Mutations in a nanobody directed at a sugar N-acetyltransferase

The nanobody covered a surface of strands, loops and flanking helices, where nonpolar and aromatic side chains lay among charged ones. The target was UDP-4-amino-4,6-dideoxy-N-acetyl-beta-L-altrosamine N-acetyltransferase from Pseudomonadota. All structures and binding effects described here were computed, not measured, and may be mistaken.

Target sequence: MKQRVIKFRPLEESDLEEILTWRNSPDVRKNMYTSHEISLDEHKSWFSSMSKDRSKEYFLAELNGEPAGVVGFTDINRIPGIASWAFYASPNAVRGTGSLMEYRALEHAFTELDLHKLCCEVLGFNQPVVKLHSKFGFKVEGTHRDAFFNGTEYHDVVHLGIFSHEWKGIRNLMKDKLRVYEENE

Starting nanobody (VHH, 126 residues): QVQLVESGGGPVEAGGSLRLSCAASGRNLHRLVQAWFRQAPGKEREFLSVLIWFLDYISIADSVKGRFTMSRDPAKITVYLQMNGLKPEDTAVYYCAATTRYRGAGYSDRDYYDDWGQGTQVTVSS

Co-folded model of the target and the binder:
């Protein structure tokens, strides 16, 4: 059985064209707050702003050394130890890549960022992602009705959270179920 | 905040090898980023390599890739720069740099780093 090495590396300017094709794919784009097609100039501007923002950390996720997705931590507030996160997988990623990225993101949140709580927001129609988060121990904390307007329709926004102690209680089970290999653990 | 102790510089003949060491101590070392730079006479400081400890990520500058490698000893919180096939053009003061404020991929910029070693002279004779 092949070991699954999931690693993060810094998101670099040289990544921007490739990941833009992922971000603009219909399935990724429709599930994000910015649902219009993003220009390269917009993407470079975002990257420049993000790179200077100390409340943000973005990574390229690699599965066995191959680019697999983008993971972002935002609104990082180190005094209470609270942040938000979001992700998207490459449309070319193999099945199960989203679960591997979420495992590594929770490890990052609760060991490298040393957070108390990790939060996320999911558009209400994106039930597969709500279910994915729930599998990893996220709890639904509320639904903000019609909190997002895409220019045509209103949508609910589901808010989820997980505490450090909740993740620590299940992380080894999840590591085994996903067959994750961690070389420096 | 992070204290850096460098060693391993000195004279070496062309074609030779040296290994530089940089031990780190201080606060917030779980977020440590360490790098090597060099400065030749009359030139600006040049990025050589970076280790992002918590990502297990190493990047080496193209100008020295294949001759220089970076490694670490977690027990001593120490990074090494192994320099092989040294040339007179490698003559410079070599600096260790560090930060605990990770800011993404801008690590080749000297302003990324909060703490610097005093530098160690490497002199490559022909």
């Amino acid at each position: 059985m092949k070991q699954r090495v999931i690693k993060f590396r810094p998101l670099e300017e040289s990544d921007l064209e490739e990941i833009l094709t992922w971000r603009n794919s219909p399935d990724v784009r429709k599930n994000m707050y910015t649902s219009h097609e993003i220009s390269l100039d917009e993407h470079k501007s975002w990257f420049s702003s993000m790179s200077k923002d100390r409340s943000k950390e973005y990574f390229l996720a690699e599965l066995n050394g191959e680019p697999a997705g983008v993971v972002g931590f935002t609104d990082i507030n180190r005094i209470p130890g609270i942040a938000s996160w979001a992700f998207y997988a490459s449309p070319n990623a193999v099945r199960g890549t989203g679960s591997l990225m979420e495992y590594r993101a929770l490890e990052h949140a609760f060991t490298e960022l040393d957070l108390h709580k990790l939060c996320c927001e999911v558009l209400g129609f994106n039930q597969p992602v709500v279910k994915l988060h729930s599998k990893f121990g996220f709890k639904v904390e509320g639904t903000h009705r019609d909190a997002f307007f895409n220019g045509t329709e209103y949508h609910d926004v589901v808010h989820l959270g997980i505490f450090s102690h909740e993740w620590k209680g299940i992380r080894n089970l999840m590591k085994d179920k996903l067959r994750v290999y961690e070389e420096n653990e | 905040q992070v204290q850096l102790v460098e060693s391993g510089g000195g004279p070496v003949e062309a074609g030779g090898s040296l290994r530089l060491s940089c031990a780190a101590s201080g606060r917030n070392l779980h977020r440590l980023v360490q790098a090597w730079f060099r400065q030749a006479p009359g030139k600006e400081r040049e990025f050589l390599s970076v280790l992002i400890w918590f990502l297990d990520y190493i990047s080496i500058a193209d100008s020295v890739k294949g001759r220089f490698t970076m490694s670490r000893d977690p027990a001593k919180i120490t990074v090494y720069l192994q320099m092989n096939g040294l040339k007179p053009e490698d003559t410079a003061v070599y600096y260790c740099a560090a930060t605990t404020r990770y800011r993404g991929a801008g690590y080749s910029d000297r302003d990324y780093y909060d703490d610097w070693g005093q530098g160690t002279q490497v002199t490559v004779s022909s």

Residues were numbered sequentially along each chain, not by an antibody scheme. Every mutation was made in the binder. Each design was built on, and compared with, the best one so far, called the reference, which at first was the starting nanobody.

1. The first design combined Y to I at position 102 with Y to F at position 113, both in CDR3. Y102 had rested against target P10, E57 and F59, while Y113 had no lasting target contact. The pair was predicted to destabilize the complex strongly. The binder shifted, with I102 touching target E57 and hydrogen bonding through its backbone to R78, and binder R31 lost its salt bridge to target E57. F113 stayed off the target, so the missing ring at 102 was the likelier cause.

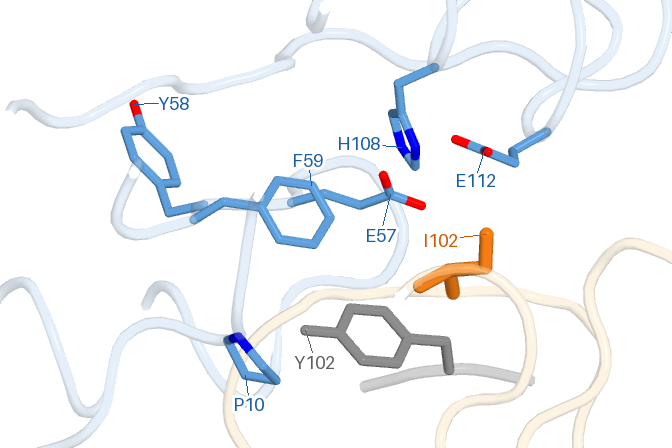
Y to I at position 102 near target P10, E57 and F59, with the old side chain in gray, the new one in orange and target residues in blue. In every panel, a dashed line is a polar contact in that particular model; a bond that most other predictions lack is treated as absent in the text.

2. Y to V at position 102 replaced the same ring, which lay on target P10, E57 and F59, as a single mutation. By the model, this design was far less likely to bind. The pose moved again, and valine, like isoleucine, kept E57 but not P10 or F59. A short, branched side chain apparently could not span the surface that tyrosine covered.

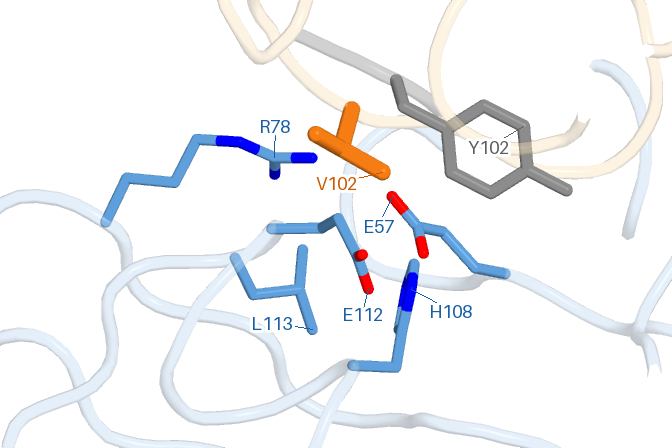
Y to V at position 102, with the old binder laid onto the new pose, near target E57, R78 and H108.

3. Y to I at position 107 changed a CDR3 residue that hydrogen bonded to target E12. The mutation was predicted to be severely damaging. No reliable binding arrangement emerged, so new contacts could not be assigned. Isoleucine has no hydroxyl to offer a carboxylate, which may explain the result.

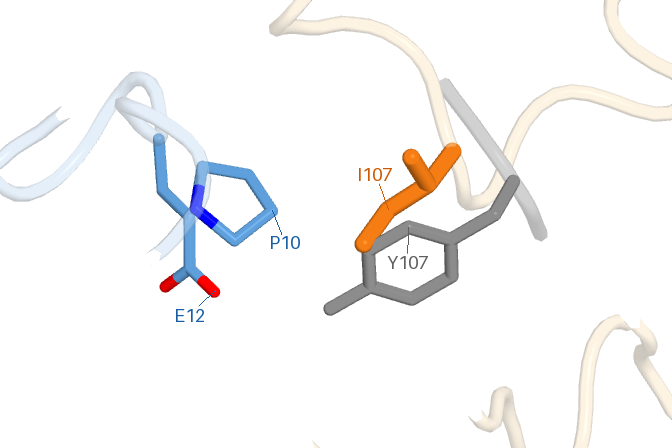
Y to I at position 107 beside target P10 and E12.

4. In CDR1, R to H at position 31 altered a residue that formed a salt bridge with target E57 but also sat near the like-charged R78. A large destabilization of the complex was predicted. H31 hydrogen bonded to E57 and touched target E112 and L113. These contacts from a shorter, mostly neutral side chain seemed a poor substitute for the ion pair.

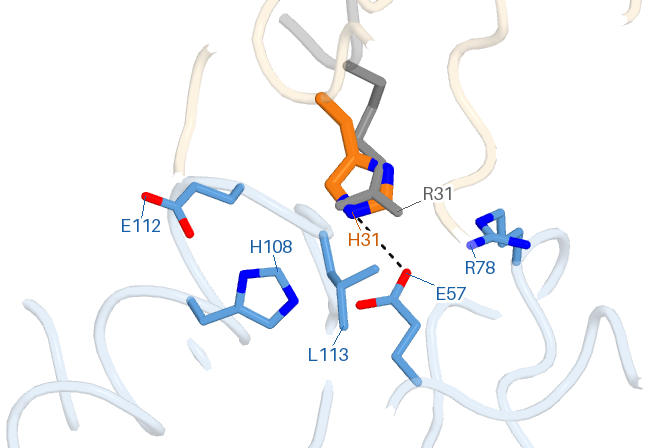
R to H at position 31 among target E57, R78, E112 and L113.

5. D to Y at position 56 replaced a CDR2 carboxylate that paired with target K7 and lay close to the acidic E183. The model rated this design less likely to bind. Y56 leaned against target N184. Losing the salt bridge presumably cost more than was gained by removing the repulsion.

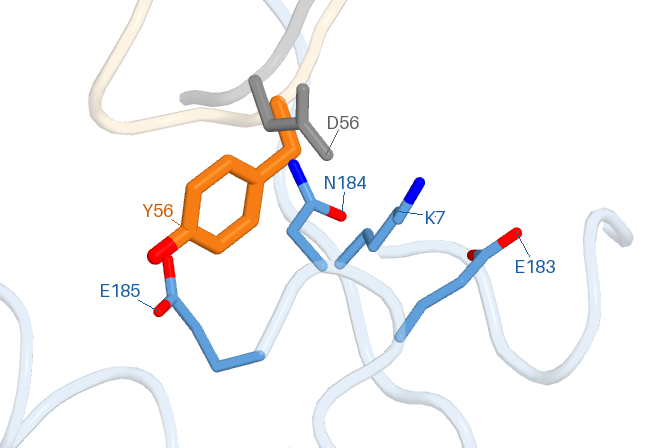
D to Y at position 56 near target K7, E183 and N184.

6. L to Y at position 55 changed the CDR2 residue nestled against target F8, R9, P10 and F59. The prediction was of a heavily destabilized complex, and the model could not place the binder with confidence. The site may have been too confined for a longer, rigid side chain with a polar tip.

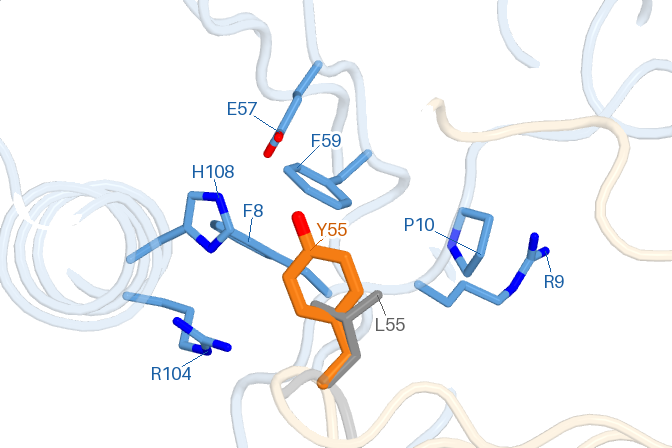
L to Y at position 55, with the variant laid onto the earlier design's pose, near target F8, R9, P10 and F59.

7. A to L at position 105 enlarged a CDR3 residue that touched target E12. This was predicted to be very damaging. L105 kept that contact and reached target F47, but binder Y107 no longer hydrogen bonded to E12. The extra bulk probably disturbed the loop, and the result recalled design 3, which had also removed that bond.

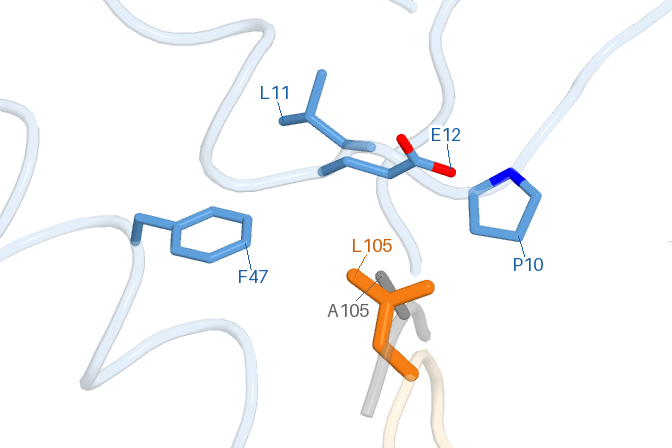
A to L at position 105 beside target L11, E12 and F47.

8. F to Q at position 54 exchanged a CDR2 ring that lay against target H108 and E112, both on a helix. Binding became much less likely, by the model, which found no dependable pose. A flexible, polar amide was probably unable to replace the flat face that phenylalanine presented to the helix.

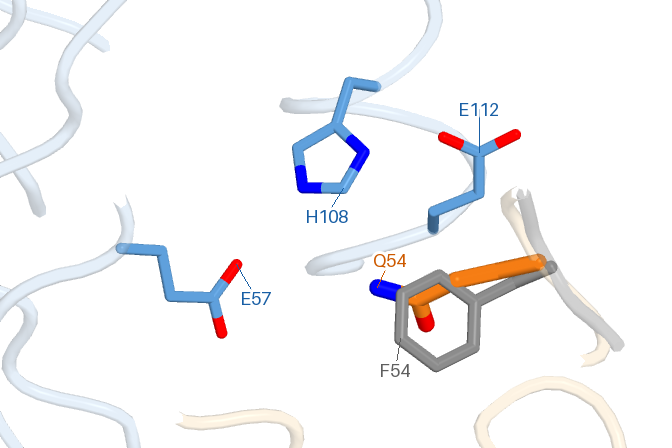
F to Q at position 54 near target H108 and E112.

9. Y to W at position 57 in CDR2 was made together with R to D at position 101 in CDR3. Y57 had covered target R9 and P10 and hydrogen bonded to E12, while R101 had sat near the like-charged target R54. The combination was predicted to stabilize the complex and became the reference. W57 stayed on R9 and P10 without the hydrogen bond, and D101 formed a salt bridge with R54. Relief of the repulsion was a plausible reason, although neither mutation was tested alone.

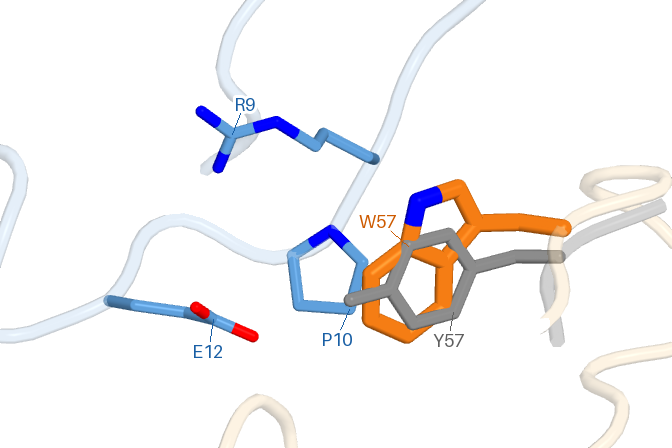
Y to W at position 57 beside target R9, P10 and E12.

10. The next design paired F to I at position 54 with G to S at position 104, in CDR3. In the reference, F54 lay on target H108 and E112, with a backbone hydrogen bond to target R104, and G104 only grazed target P10. Together the mutations were predicted to be highly damaging. I54 retained only E112, while S104 met target M50 and hydrogen bonded to the backbone of Y58. The contacts of binder D56 with target K7 and binder A105 with target E12 disappeared. Either mutation could have been responsible.

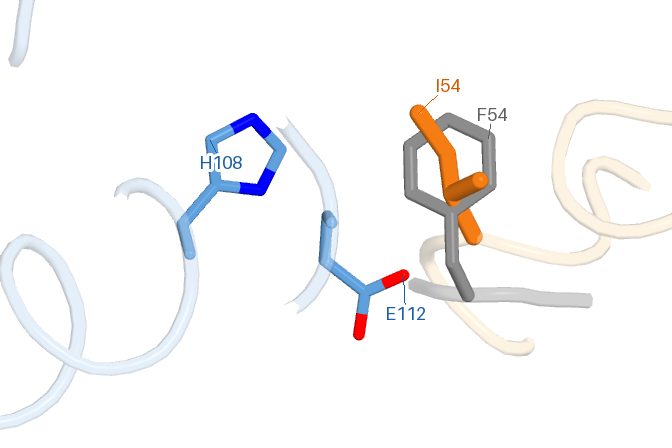
F to I at position 54 near target H108 and E112.

11. F to N at position 54, on its own, replaced the ring that rested on target H108 and E112. The model made this design far less likely to bind. N54 touched only E112, and the contacts of binder D56 and A105 were lost as before. New salt bridges from binder D101 to target R78 and from binder D114 to target R54 did not compensate. Taken with glutamine and isoleucine, this suggested a need for an aromatic ring against H108.

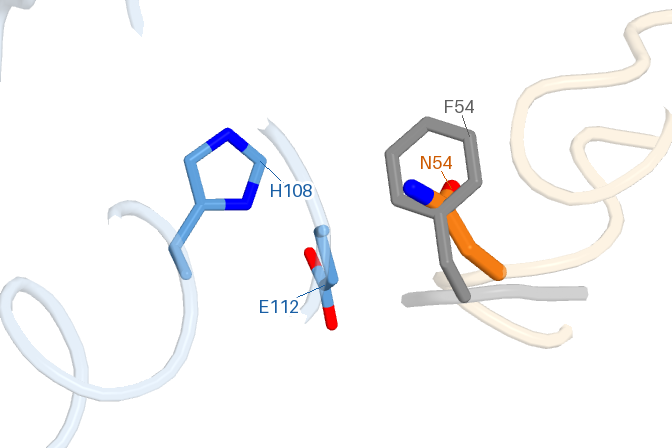
F to N at position 54 near target H108 and E112.

12. L to N at position 55 was combined with G to D at position 104. L55 had lain against target F8, R9, P10 and F59, whereas G104 scarcely reached P10. These mutations were predicted to destabilize the complex greatly. N55 traded its packing for a hydrogen bond to the backbone of target F8. D104 hydrogen bonded to the backbone of target Y58 and pressed against E57. Lost nonpolar contact and an acid placed beside an acid were both possible causes.

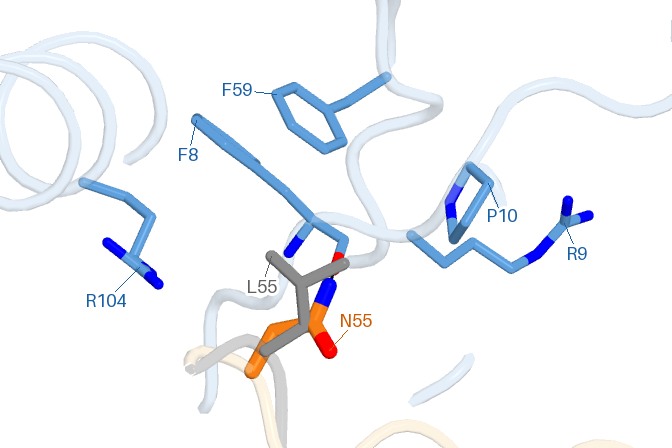
L to N at position 55 among target F8, R9, P10 and F59.

13. R to P at position 31 replaced the arginine that paired with target E57, lay near R78 and hydrogen bonded to the backbone of E112. The predicted damage was severe. P31 made no persistent target contact, and binder F54, D56 and A105 each lost an interaction. As with histidine, the long, charged side chain was probably missed, and proline may also have constrained CDR1.

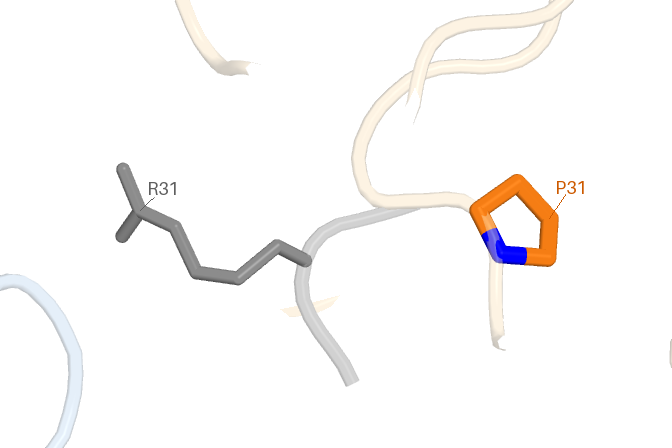
R to P at position 31, with the old binder laid onto the new pose.

14. D to Y at position 101 changed the residue that formed a salt bridge with target R54. The mutation was predicted to be advantageous, and this design became the reference. Y101 lay against both target R54 and R78, plausibly because an aromatic face associates well with arginine side chains. Elsewhere, binder F54 gained target F59, W57 gained E12 and Y102 gained P10. Binder L55 left P10, and hydrogen bonds from binder R31 and F54 were lost, so the benefit may have reflected a wider resettling.

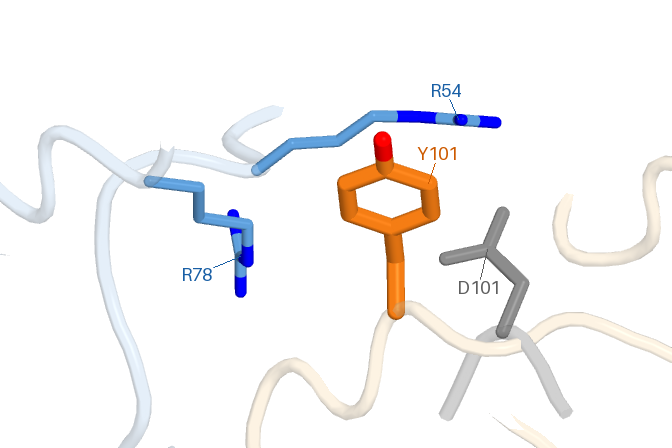
D to Y at position 101 beside target R54 and R78.

15. I to Y at position 52 in CDR2 accompanied Y to E at position 101. I52 had touched target P10, and Y101 had rested on target R54 and R78. The resulting design was much less likely to bind, by the model. Y52 remained on P10 and E101 paired with R54, while binder F54 left target F59 and binder Y102 stopped packing against target Y58. This fitted a preference for a ring over an acid at 101, but the larger residue at 52 may have contributed.

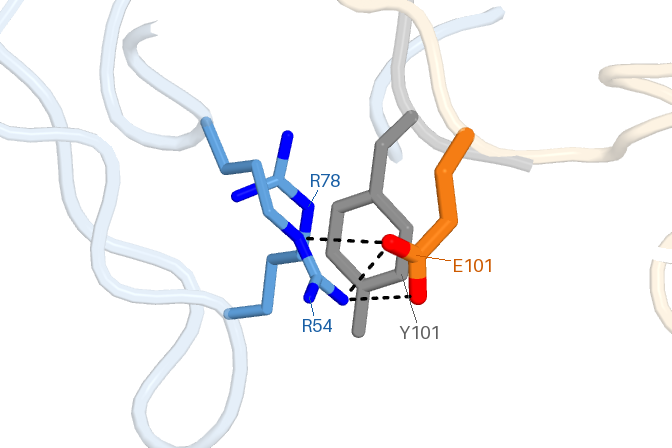
Y to E at position 101 beside target R54 and R78.

16. L to F at position 55 was introduced with Y to S at position 101. L55 then touched target F8, R9 and F59, and Y101 touched R54 and R78. The complex was predicted to be markedly destabilized. F55 extended to target P10 and H108, but S101 hardly reached R54, and binder Y102 lost its packing and hydrogen bond with target Y58. Crowding at 55, as suspected for tyrosine, and loss of the ring at 101 could not be told apart.

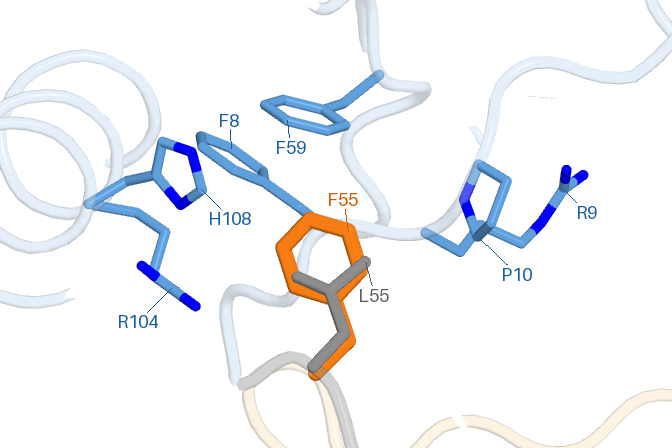
L to F at position 55 among target F8, R9, P10, F59 and H108.

17. G to I at position 104 and A to V at position 105 changed adjacent CDR3 residues. In the reference, G104 made a backbone-to-backbone hydrogen bond with target L11, and A105 lay against target F47 and M50. The pair was predicted to be strongly damaging. I104 touched target P10, L11, M50 and Y58, and V105 added S51, but the backbone bonds from position 104 to L11 and from binder R103 to Y58 were gone. The side chains probably kept the loop's main chain from approaching closely.

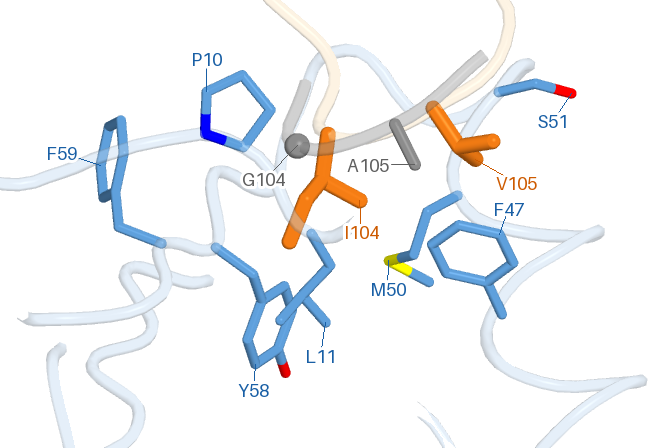
G to I at position 104 and A to V at position 105 near target L11, F47, M50 and Y58.

18. A to V at position 105 was tested alone, replacing the alanine on target F47 and M50. It was predicted to destabilize the complex, though less than the preceding pair. V105 also reached target L11 and S51, while binder Y102 stopped packing against target Y58 and binder Y112 left S51. As with leucine, added bulk seemed to displace neighboring contacts. The comparison implied that isoleucine at 104 had added a cost of its own.

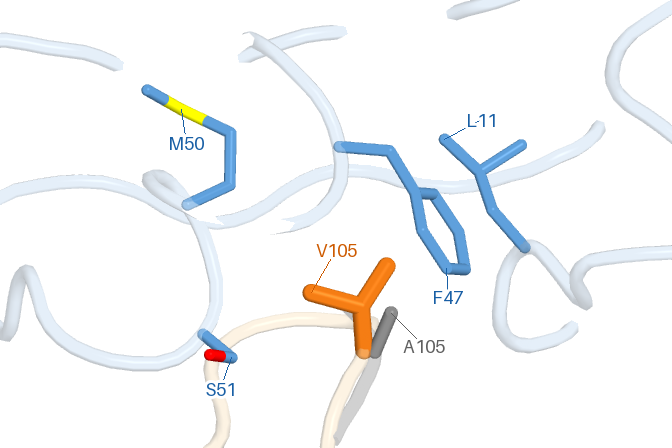
A to V at position 105 near target L11, F47, M50 and S51.

Design 14 was the best overall. It differed from the start by Y to W at position 57 and R to Y at position 101, had a confidently modelled interface, and was far more likely to bind, by the model.

Final sequence: QVQLVESGGGPVEAGGSLRLSCAASGRNLHRLVQAWFRQAPGKEREFLSVLIWFLDWISIADSVKGRFTMSRDPAKITVYLQMNGLKPEDTAVYYCAATTYYRGAGYSDRDYYDDWGQGTQVTVSS

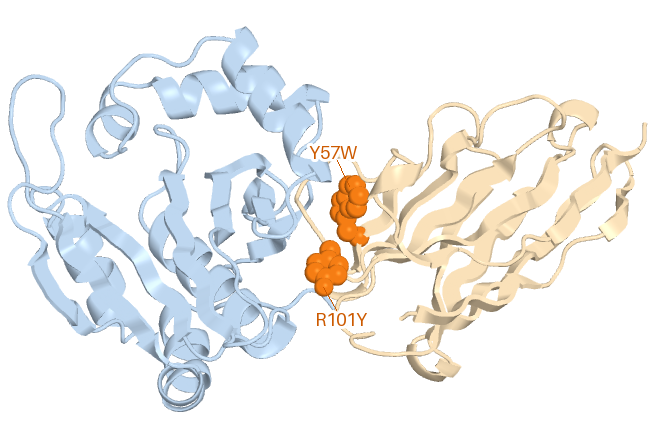
The whole final complex, with the target in pale blue, the binder in pale orange and the side chains that differ from the start as orange spheres.

On this target, the predictions favored aromatic and nonpolar side chains spread over the patch around P10 and F59. Binder Y102 covered target P10, E57, Y58 and F59, and binder F54 covered F59, H108 and E112; every design that removed either ring fared much worse. Leucine suited binder position 55, against target F8, R9 and F59, better than the larger or more polar residues tried. Tryptophan at 57 lay over target R9, P10 and E12, although its own contribution was not isolated.

Facing target R54 and R78, the model preferred tyrosine at binder position 101 to an acid, and the original arginine brought like charges together. It also favored keeping binder Y107 for its hydrogen bond to target E12. Binder R31 and D56 were costly to replace, though their early salt bridges were absent from the final model. Finally, the predictions favored glycine at 104 and alanine at 105, which appeared to let the CDR3 backbone bond to target L11 and Y58. Added bulk there was best avoided, since every design that enlarged either residue was predicted to be less stable, even when it touched more of the target.